# Designing an antibody against a Chloroflexota monooxygenase

The target is an antibiotic biosynthesis monooxygenase from Chloroflexota.

Target sequence: MEVPIVITEVAIFTALPGKDDQLGHAILQGLDIVRQHSECITAHATRCIEQPGRYMVNIVWTSLEAHTVDFRGGPLFPQWRGYIDGLIEGSAEIFHYQPF

Starting antibody Fv, numbered sequentially along each chain: VH: DVQLQESGPSLVKPSQTLSLTCSVTGDSIEDDHYSWIRKFPGNRLEYMGYVAAFGRTDYNPSLKSRISITRDTSKNQYYLDLNSVTTEDTATYYCANVWRGYWGQGTLVTVSA VL: DIVLTQSPATLSVTPGNSVSLSCRASQSVGKNLHWYQQKSHESPRLLIKFADILESGIPSRFSGSGSGTDFTLSINSVETEDFGMYFCQQGKSYPYTFGGGTKLEIK

Backbone model:
Amino acid sequence: MEVPIVITEVAIFTALPGKDDQLGHAILQGLDIVRQHSECITAHATRCIEQPGRYMVNIVWTSLEAHTVDFRGGPLFPQWRGYIDGLIEGSAEIFHYQPF
Amino acid sequence: DVQLQESGPSLVKPSQTLSLTCSVTGDSIEDDHYSWIRKFPGNRLEYMGYVAAFGRTDYNPSLKSRISITRDTSKNQYYLDLNSVTTEDTATYYCANVWRGYWGQGTLVTVSA
Amino acid sequence: DIVLTQSPATLSVTPGNSVSLSCRASQSVGKNLHWYQQKSHESPRLLIKFADILESGIPSRFSGSGSGTDFTLSINSVETEDFGMYFCQQGKSYPYTFGGGTKLEIK
């Protein structure tokens, strides 16, 4: 029996000045939107100890395409952005990781 | 700052196709959802549909086969085509990114013989 | 389609008083309920997103509350620039829908 290969998205967000706590709350609320996606297995966020306004989001997807195509082109993506819009500096740094 | 601007005819004859353009500045439309919404006389708003990443679309079932929303990412524009219009399609048409709160100024389109 | 019923249809208020506008959904939308203001000859302006999150640049006299099917937009100490139409919009179930609006006018 073949076990599905899962993909981990790691996204780093940096809050705009004065938005540290607001961004953290927005990320947690926004992850409830992300978790509605049928291909999202888990999602969570942690705060950088050295830089309190820096957050790491980890989302496990059933495939790379589940994130980069289905989520990005689906109805949940704009709602996720609606939570964090106006709170982050620049854009998120996003990479995808596979088992090895 | 993100700005959206509708353009197109203000008068369309029944049975023709209503075609509108939304020009977006200050943000790329490539990876986001952009919508058409219309406001009828009497202040009723209708979400018509959207176009998103990879050109994916979804349309209000009430408009079924009459509507087409397309885009040209090289021009940072997206488009509405509404076929076989009737006087009941008279409305102010908005382009929008509703989730980020960006709306165009709206354009009144009158369908009249 | 999820029907959003706004009440009252018209609300007359003296500037300085507080008001509450109601939006009721025909089925649960969770917190996926948003409030817009539209003044004469202007585009809709997003005020509140996800039931209770104040949009950037919106005065703090605006607030939202509710979850599920019953939602309220509150305006504390109405100002003359607040008169106009108010719409709720749900984003839970496609097609997204708007309420019929509440007209806020001077008493």

All structures and effects described here come from computation, not from experiment.

## 1. Heavy-chain H33W/W99H and light-chain N32I

What happens when these three CDR residues change together?

Result: The variant outperforms the start in silico and becomes the working design. Heavy-chain W33 trades a hydrogen bond to the target's G74 backbone for packing across G74, P75 and P78. Heavy-chain H99 keeps target P78 but loses Q79, while light-chain I32 packs against Q79 instead of hydrogen bonding to it. Nonpolar contact may help, but no single replacement can be credited.

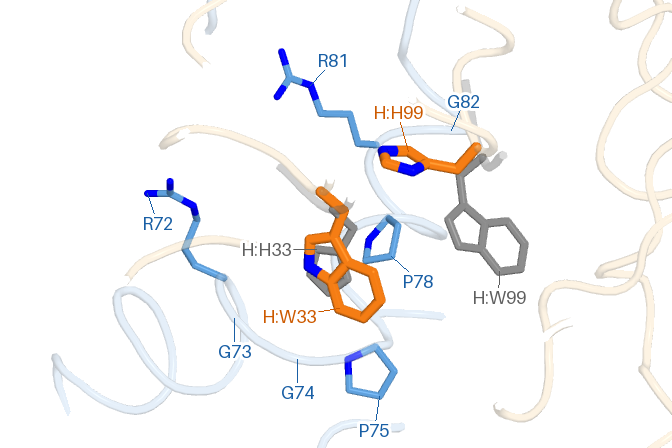
Heavy-chain H33W/W99H near target G74, P75 and P78, with old side chains gray, new ones orange and target residues blue. Throughout, dashed lines are the polar contacts of just the one model drawn; the text counts only contacts that most of the models share.

## 2. Heavy-chain D32Y and light-chain I32H

How do aromatic rings fare at these CDR-H1 and CDR-L1 positions?

Result: The pair underperforms badly in silico, with no reliable binding pose. Tyrosine cannot reproduce heavy-chain D32's salt bridge to target R81, and histidine changes the surface that meets target Q79. Either could be responsible.

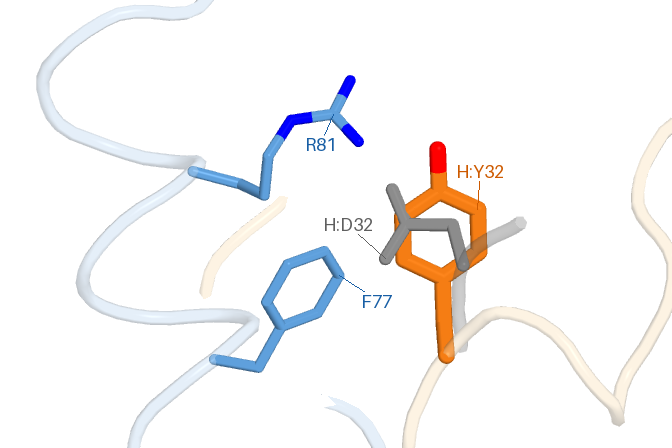
Heavy-chain D32Y near target F77 and R81.

## 3. Heavy-chain D31N and light-chain K92E

Can CDR-H1 lose a charge while CDR-L3 reverses one?

Result: This is predicted to destabilize the complex severely, leaving its arrangement uncertain. Heavy-chain D31 bonds to target R81 through its backbone, which asparagine could also do, and light-chain K92 only grazes target Q36 and Q79. These contacts do not explain the loss.

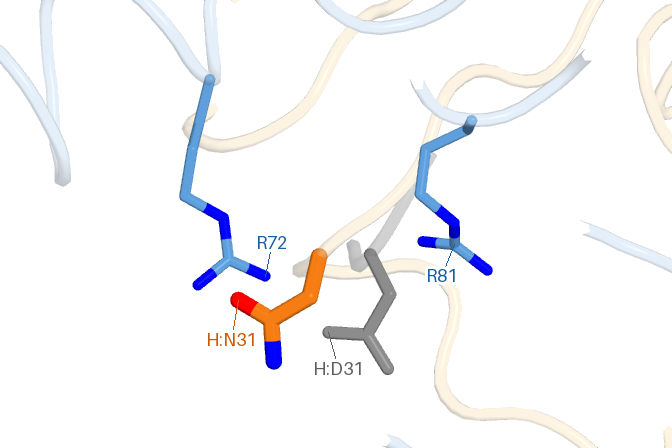
Heavy-chain D31N near target R72 and R81.

## 4. Light-chain K92N

What does a neutral amide do here on its own?

Result: It underperforms the working design in silico. Asparagine loses lysine's faint contacts with target Q36 and Q79, although heavy-chain R56 gains a salt bridge to target D70. Lysine's reach or charge may matter, which would also fit step 3.

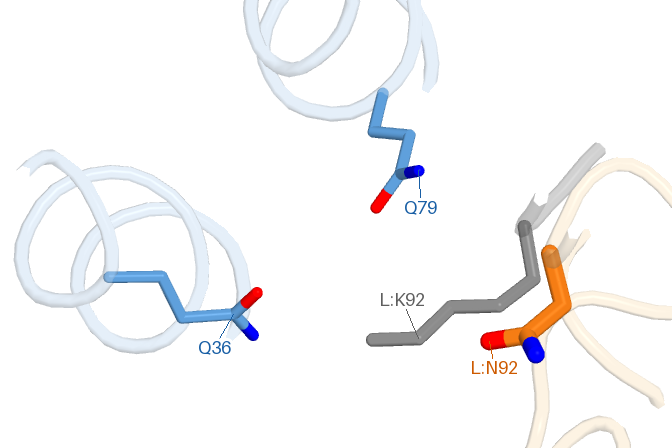
Light-chain K92N near target Q36 and Q79.

## 5. Heavy-chain W33H/D58N

What if histidine returns to CDR-H1 while CDR-H2 loses an acid?

Result: The pair is predicted to stabilize the complex and is carried forward. Where tryptophan only packed, H33 hydrogen bonds to the target backbone at R72 and G74 and packs against G73, F77 and P78. Heavy-chain Y50 gains a bond to target G73's backbone, and light-chain Y94 meets target P75.

A small polar ring plausibly suits this exposed backbone. Position 58 makes no lasting contact either way, but its contribution cannot be separated out.

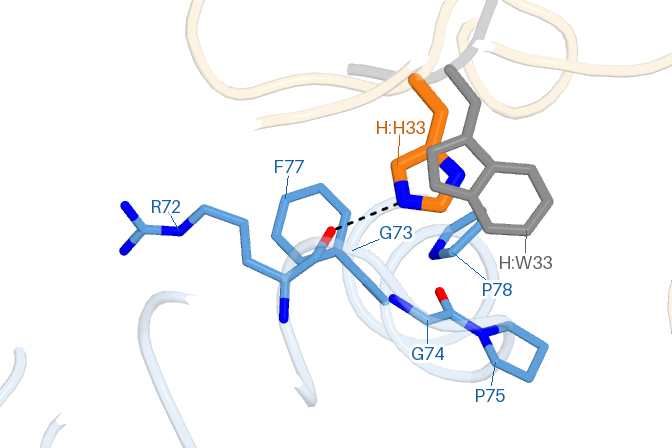
Heavy-chain W33H beside target R72 to P75, F77 and P78.

## 6. Heavy-chain D32S and light-chain F50Y

Do hydroxyl groups suit these two contact positions?

Result: In silico, the variant underperforms by a wide margin and cannot be placed reliably. Serine removes the charge paired with target R81. Tyrosine adds a polar tip to the CDR-L2 ring lying against target Q79, G82 and Y83. Either could be costly.

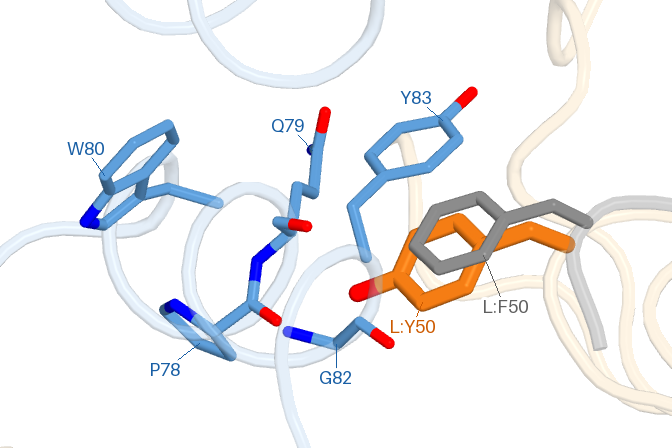
Light-chain F50Y, overlaid on the working design's pose, near target Q79, G82 and Y83.

## 7. Heavy-chain R56A and light-chain K49L/F50H

What follows from replacing two basic residues and a phenyl ring?

Result: Strong destabilization of the complex is predicted. Alanine gives up R56's salt bridge to target D70, its bond to V69's backbone and its packing on G73. In the light-chain framework, L49 still touches target G82 but loses lysine's bonds to the G82 and D85 backbones. Light-chain H50 adds a hydrogen bond to target Q79, apparently too little compensation.

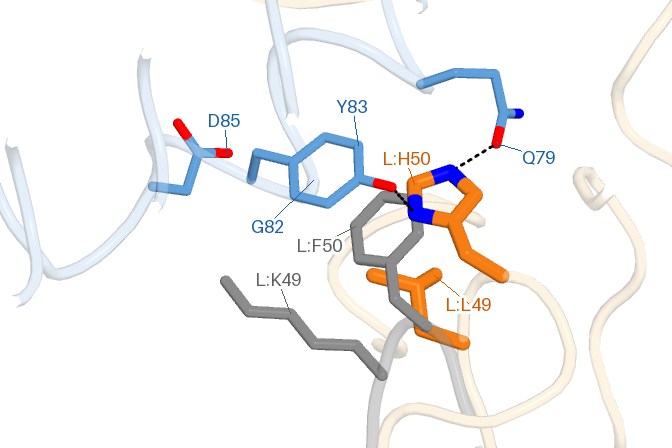
Light-chain K49L/F50H near target Q79, G82, Y83 and D85.

## 8. Heavy-chain F54Y and light-chain F50S

Can one phenylalanine gain a hydroxyl while another becomes serine?

Result: The variant greatly underperforms in silico, and no dependable pose emerges. Heavy-chain F54 rests on target V69, and light-chain F50 covers target Q79, G82 and Y83. Losing the latter ring is a plausible cause, though the tyrosine may contribute.

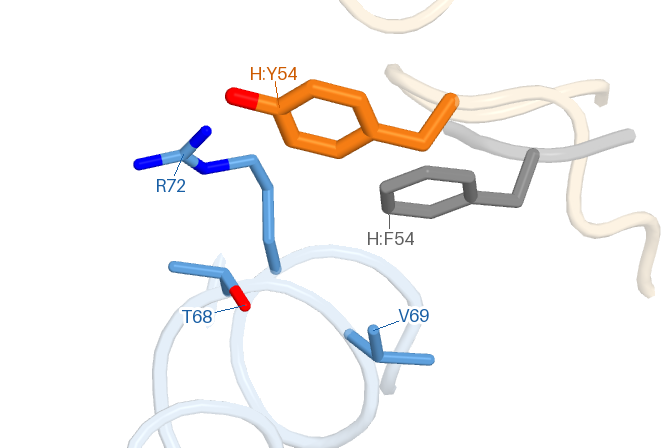
Heavy-chain F54Y, overlaid on the working design's pose, near target T68, V69 and R72.

## 9. Heavy-chain A52K

How does a long, charged side chain fare here in CDR-H2?

Result: This replacement alone is predicted to destabilize the complex greatly, leaving no credible pose. Alanine just brushes target G73. Lysine may crowd that backbone or bring its charge too near target R72.

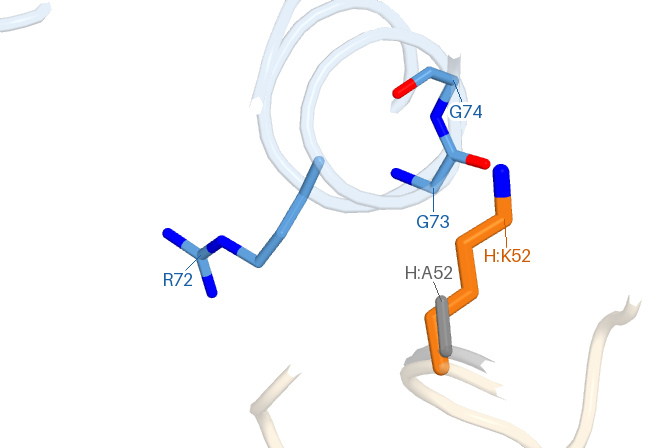
Heavy-chain A52K, overlaid on the working design's pose, near target R72, G73 and G74.

## 10. Heavy-chain D32L and light-chain F50T

What do branched side chains do at these positions?

Result: They underperform heavily in silico, and the antibody shifts. Heavy-chain L32 packs against target D85 instead of pairing with R81. Light-chain T50 touches target I33 and hydrogen bonds to Y83. Heavy-chain H33 and Y50 lose their bonds to the target's R72 and G73 backbones, so the new contacts seem to come at the expense of established ones.

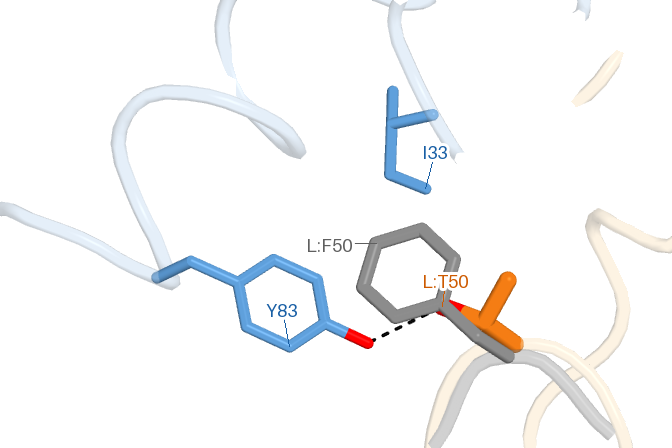
Light-chain F50T near target I33 and Y83, with the earlier binder overlaid on the new pose.

## 11. Heavy-chain Y50F/A52G and light-chain F50Y

How much do two hydroxyls and a methyl group matter?

Result: The prediction is a severely destabilized complex with no trustworthy pose. Heavy-chain F50 lacks the hydroxyl to bond with target G73's backbone, and glycine may loosen CDR-H2. Light-chain F50Y again alters the ring against target Y83. Their shares are unknown.

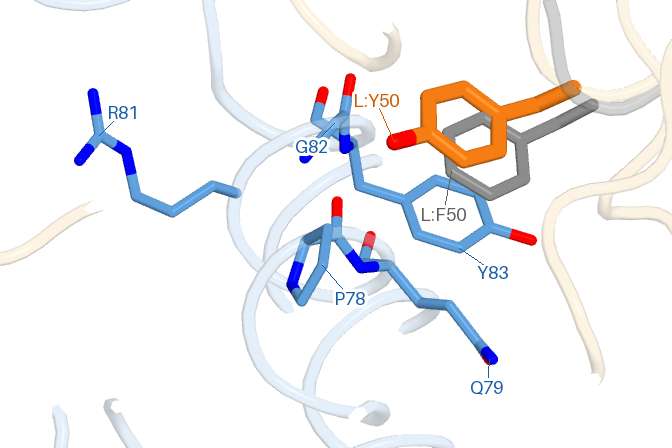
Light-chain F50Y, overlaid on the working design's pose, near target Q79, G82 and Y83.

## 12. Heavy-chain D31G/A53P

What if CDR-H1 gains a glycine and CDR-H2 a proline?

Result: The pair sharply underperforms in silico, without a reliable pose. Both original residues only skim target R72, and D31 also F77. Such light contacts explain little, but flexible glycine and rigid proline may reshape the loops.

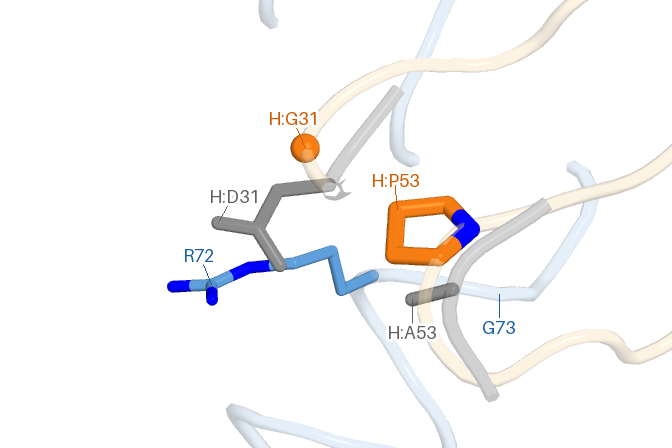
Heavy-chain D31G/A53P, overlaid on the working design's pose, near target R72 and G73.

## 13. Heavy-chain F54L/R56Q

Can leucine and glutamine stand in for these CDR-H2 residues?

Result: They are predicted to destabilize the complex. L54 loses the packing against target V69 and merely grazes T68. Q56 keeps the bond to V69's backbone but loses the D70 salt bridge and G73 contact, suggesting that this bond alone is not enough.

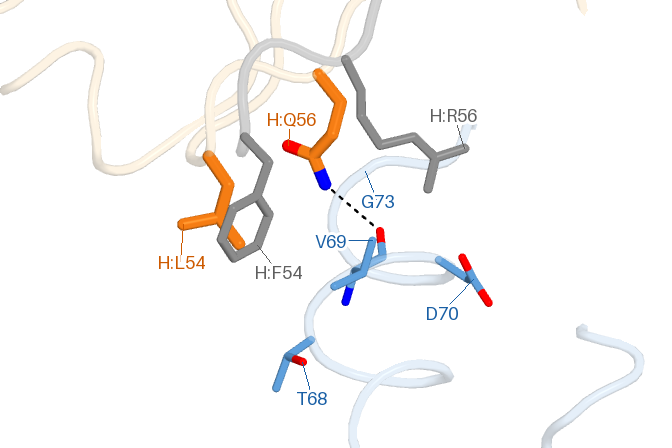
Heavy-chain F54L/R56Q near target T68, V69, D70 and G73.

## 14. Heavy-chain A52L and light-chain I53R/Y96Q

What happens when two side chains grow and an aromatic ring goes?

Result: The variant underperforms drastically in silico and has no dependable pose. Leucine may crowd target G73, arginine puts a charge where isoleucine packs against target Y83, and glutamine removes a ring near target P78. Any could contribute.

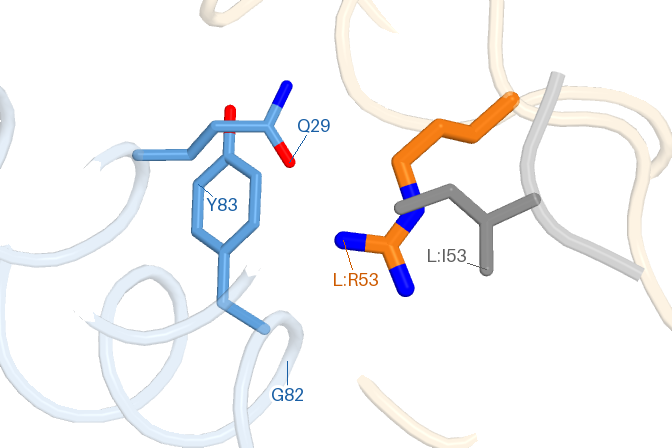
Light-chain I53R near target Q29, G82 and Y83.

## 15. Light-chain Y96G

What does removing this CDR-L3 side chain do by itself?

Result: A large destabilization of the complex is predicted. Tyrosine makes only glancing contact with target P78, and glycine makes no lasting contact. So small a loss hardly explains the outcome; the ring may support neighboring loops or the pairing of the antibody chains.

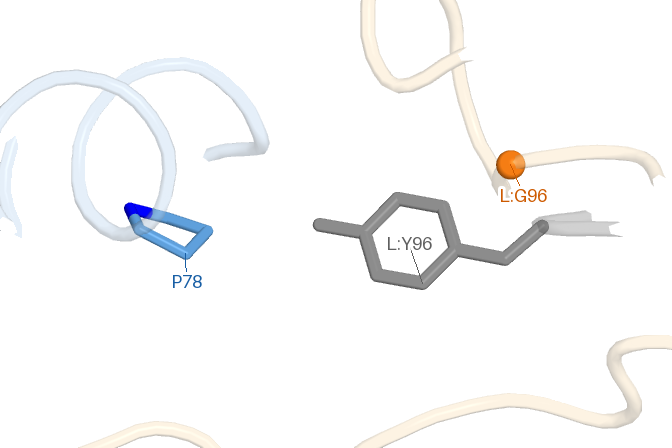
Light-chain Y96G near target P78.

## 16. Light-chain E55I

How does a nonpolar residue compare with this CDR-L2 acid?

Result: Isoleucine outperforms glutamate in silico, and the variant becomes the working design. E55 sits close to target D85, another negative charge, whereas I55 has no persistent target contact. The gain therefore probably comes from relieving repulsion.

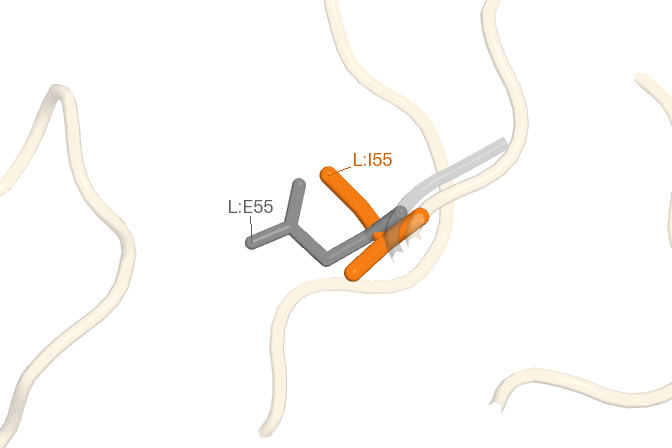
Light-chain E55I, with no target residue close enough to be drawn.

## 17. Heavy-chain D27V and light-chain F50H/Y96F

What comes of changing two rings and a CDR-H1 acid?

Result: The trio is predicted to destabilize the complex greatly. Light-chain H50 keeps phenylalanine's packing partners and bonds to target Q79's backbone, while light-chain F96 meets target P75. Heavy-chain position 27 stays out of contact. Light-chain G91 loses its bond to target Q79 and heavy-chain R100 its packing against R81, but other bonds form, so the contacts do not clearly explain the drop.

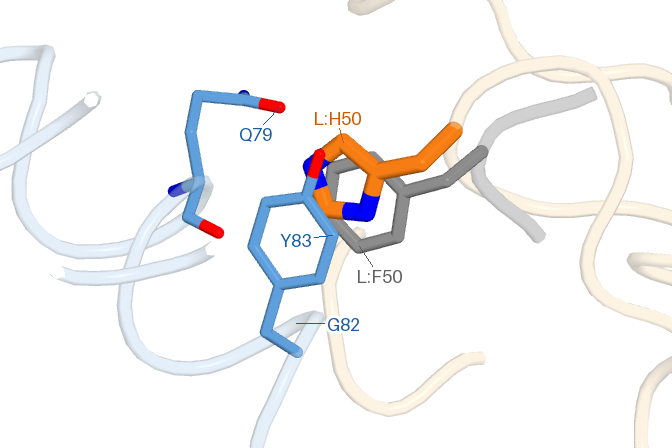
Light-chain F50H near target Q79, G82 and Y83.

## 18. Heavy-chain F54L/R56L

Would two leucines suit the patch around target V69?

Result: They underperform the working design in silico. L54 only brushes target T68 and V69. L56 packs against V69 but forms neither the backbone bond nor the D70 salt bridge. As in step 13, the ring, the charge or both seem to be missed.

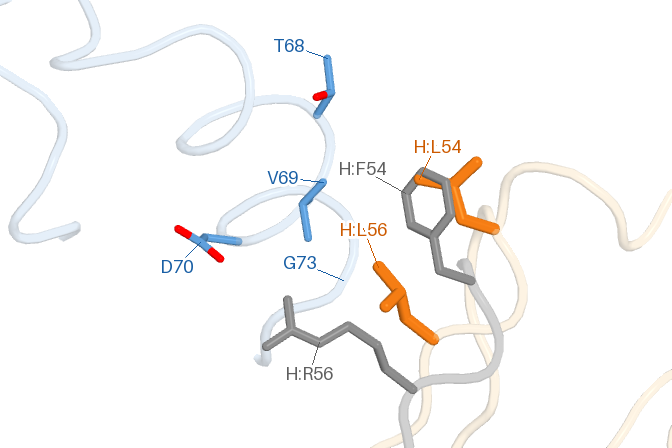
Heavy-chain F54L/R56L near target T68, V69, D70 and G73.

## What this target wants

The best design comes from step 16 and far outperforms the start in silico, with a confidently modelled interface. It carries heavy-chain D58N/W99H and light-chain N32I/E55I; heavy-chain position 33 is histidine again.

Final sequence: VH: DVQLQESGPSLVKPSQTLSLTCSVTGDSIEDDHYSWIRKFPGNRLEYMGYVAAFGRTNYNPSLKSRISITRDTSKNQYYLDLNSVTTEDTATYYCANVHRGYWGQGTLVTVSA VL: DIVLTQSPATLSVTPGNSVSLSCRASQSVGKILHWYQQKSHESPRLLIKFADILISGIPSRFSGSGSGTDFTLSINSVETEDFGMYFCQQGKSYPYTFGGGTKLEIK

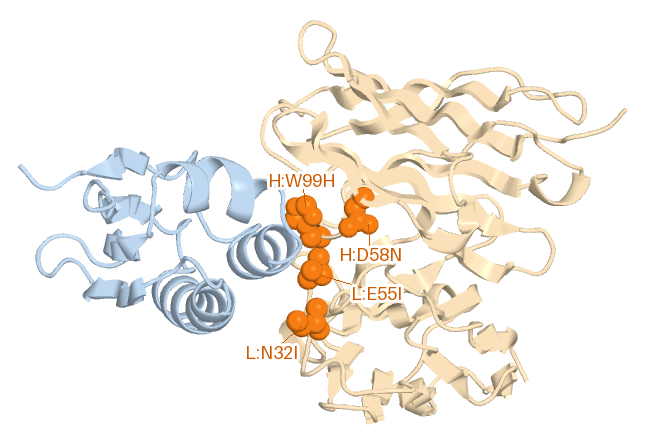
The final complex, with the target pale blue, the binder pale orange and side chains that differ from the start as orange spheres.

The predictions favor complementary charges: heavy-chain D32 against target R81, R56 against D70 and R100 against D85. They also favor hydrogen bond donors facing the target backbone, with heavy-chain H33 and Y50 at R72 and G73, and light-chain K49 at G82 and D85.

The preferred packing puts heavy-chain F54 on target V69 and heavy-chain H33 and H99 on P78. Nonpolar light-chain I32, F50 and I53 cover the target's Q79 to Y83 stretch. Every variant replacing light-chain F50 or heavy-chain D32 does far worse, though always alongside other replacements.

Single replacements give the clearest guidance. The predictions disfavor an acid at light-chain 55 near target D85, lysine in place of the small heavy-chain A52, and trimming light-chain K92 or Y96, even though those two hardly touch the target.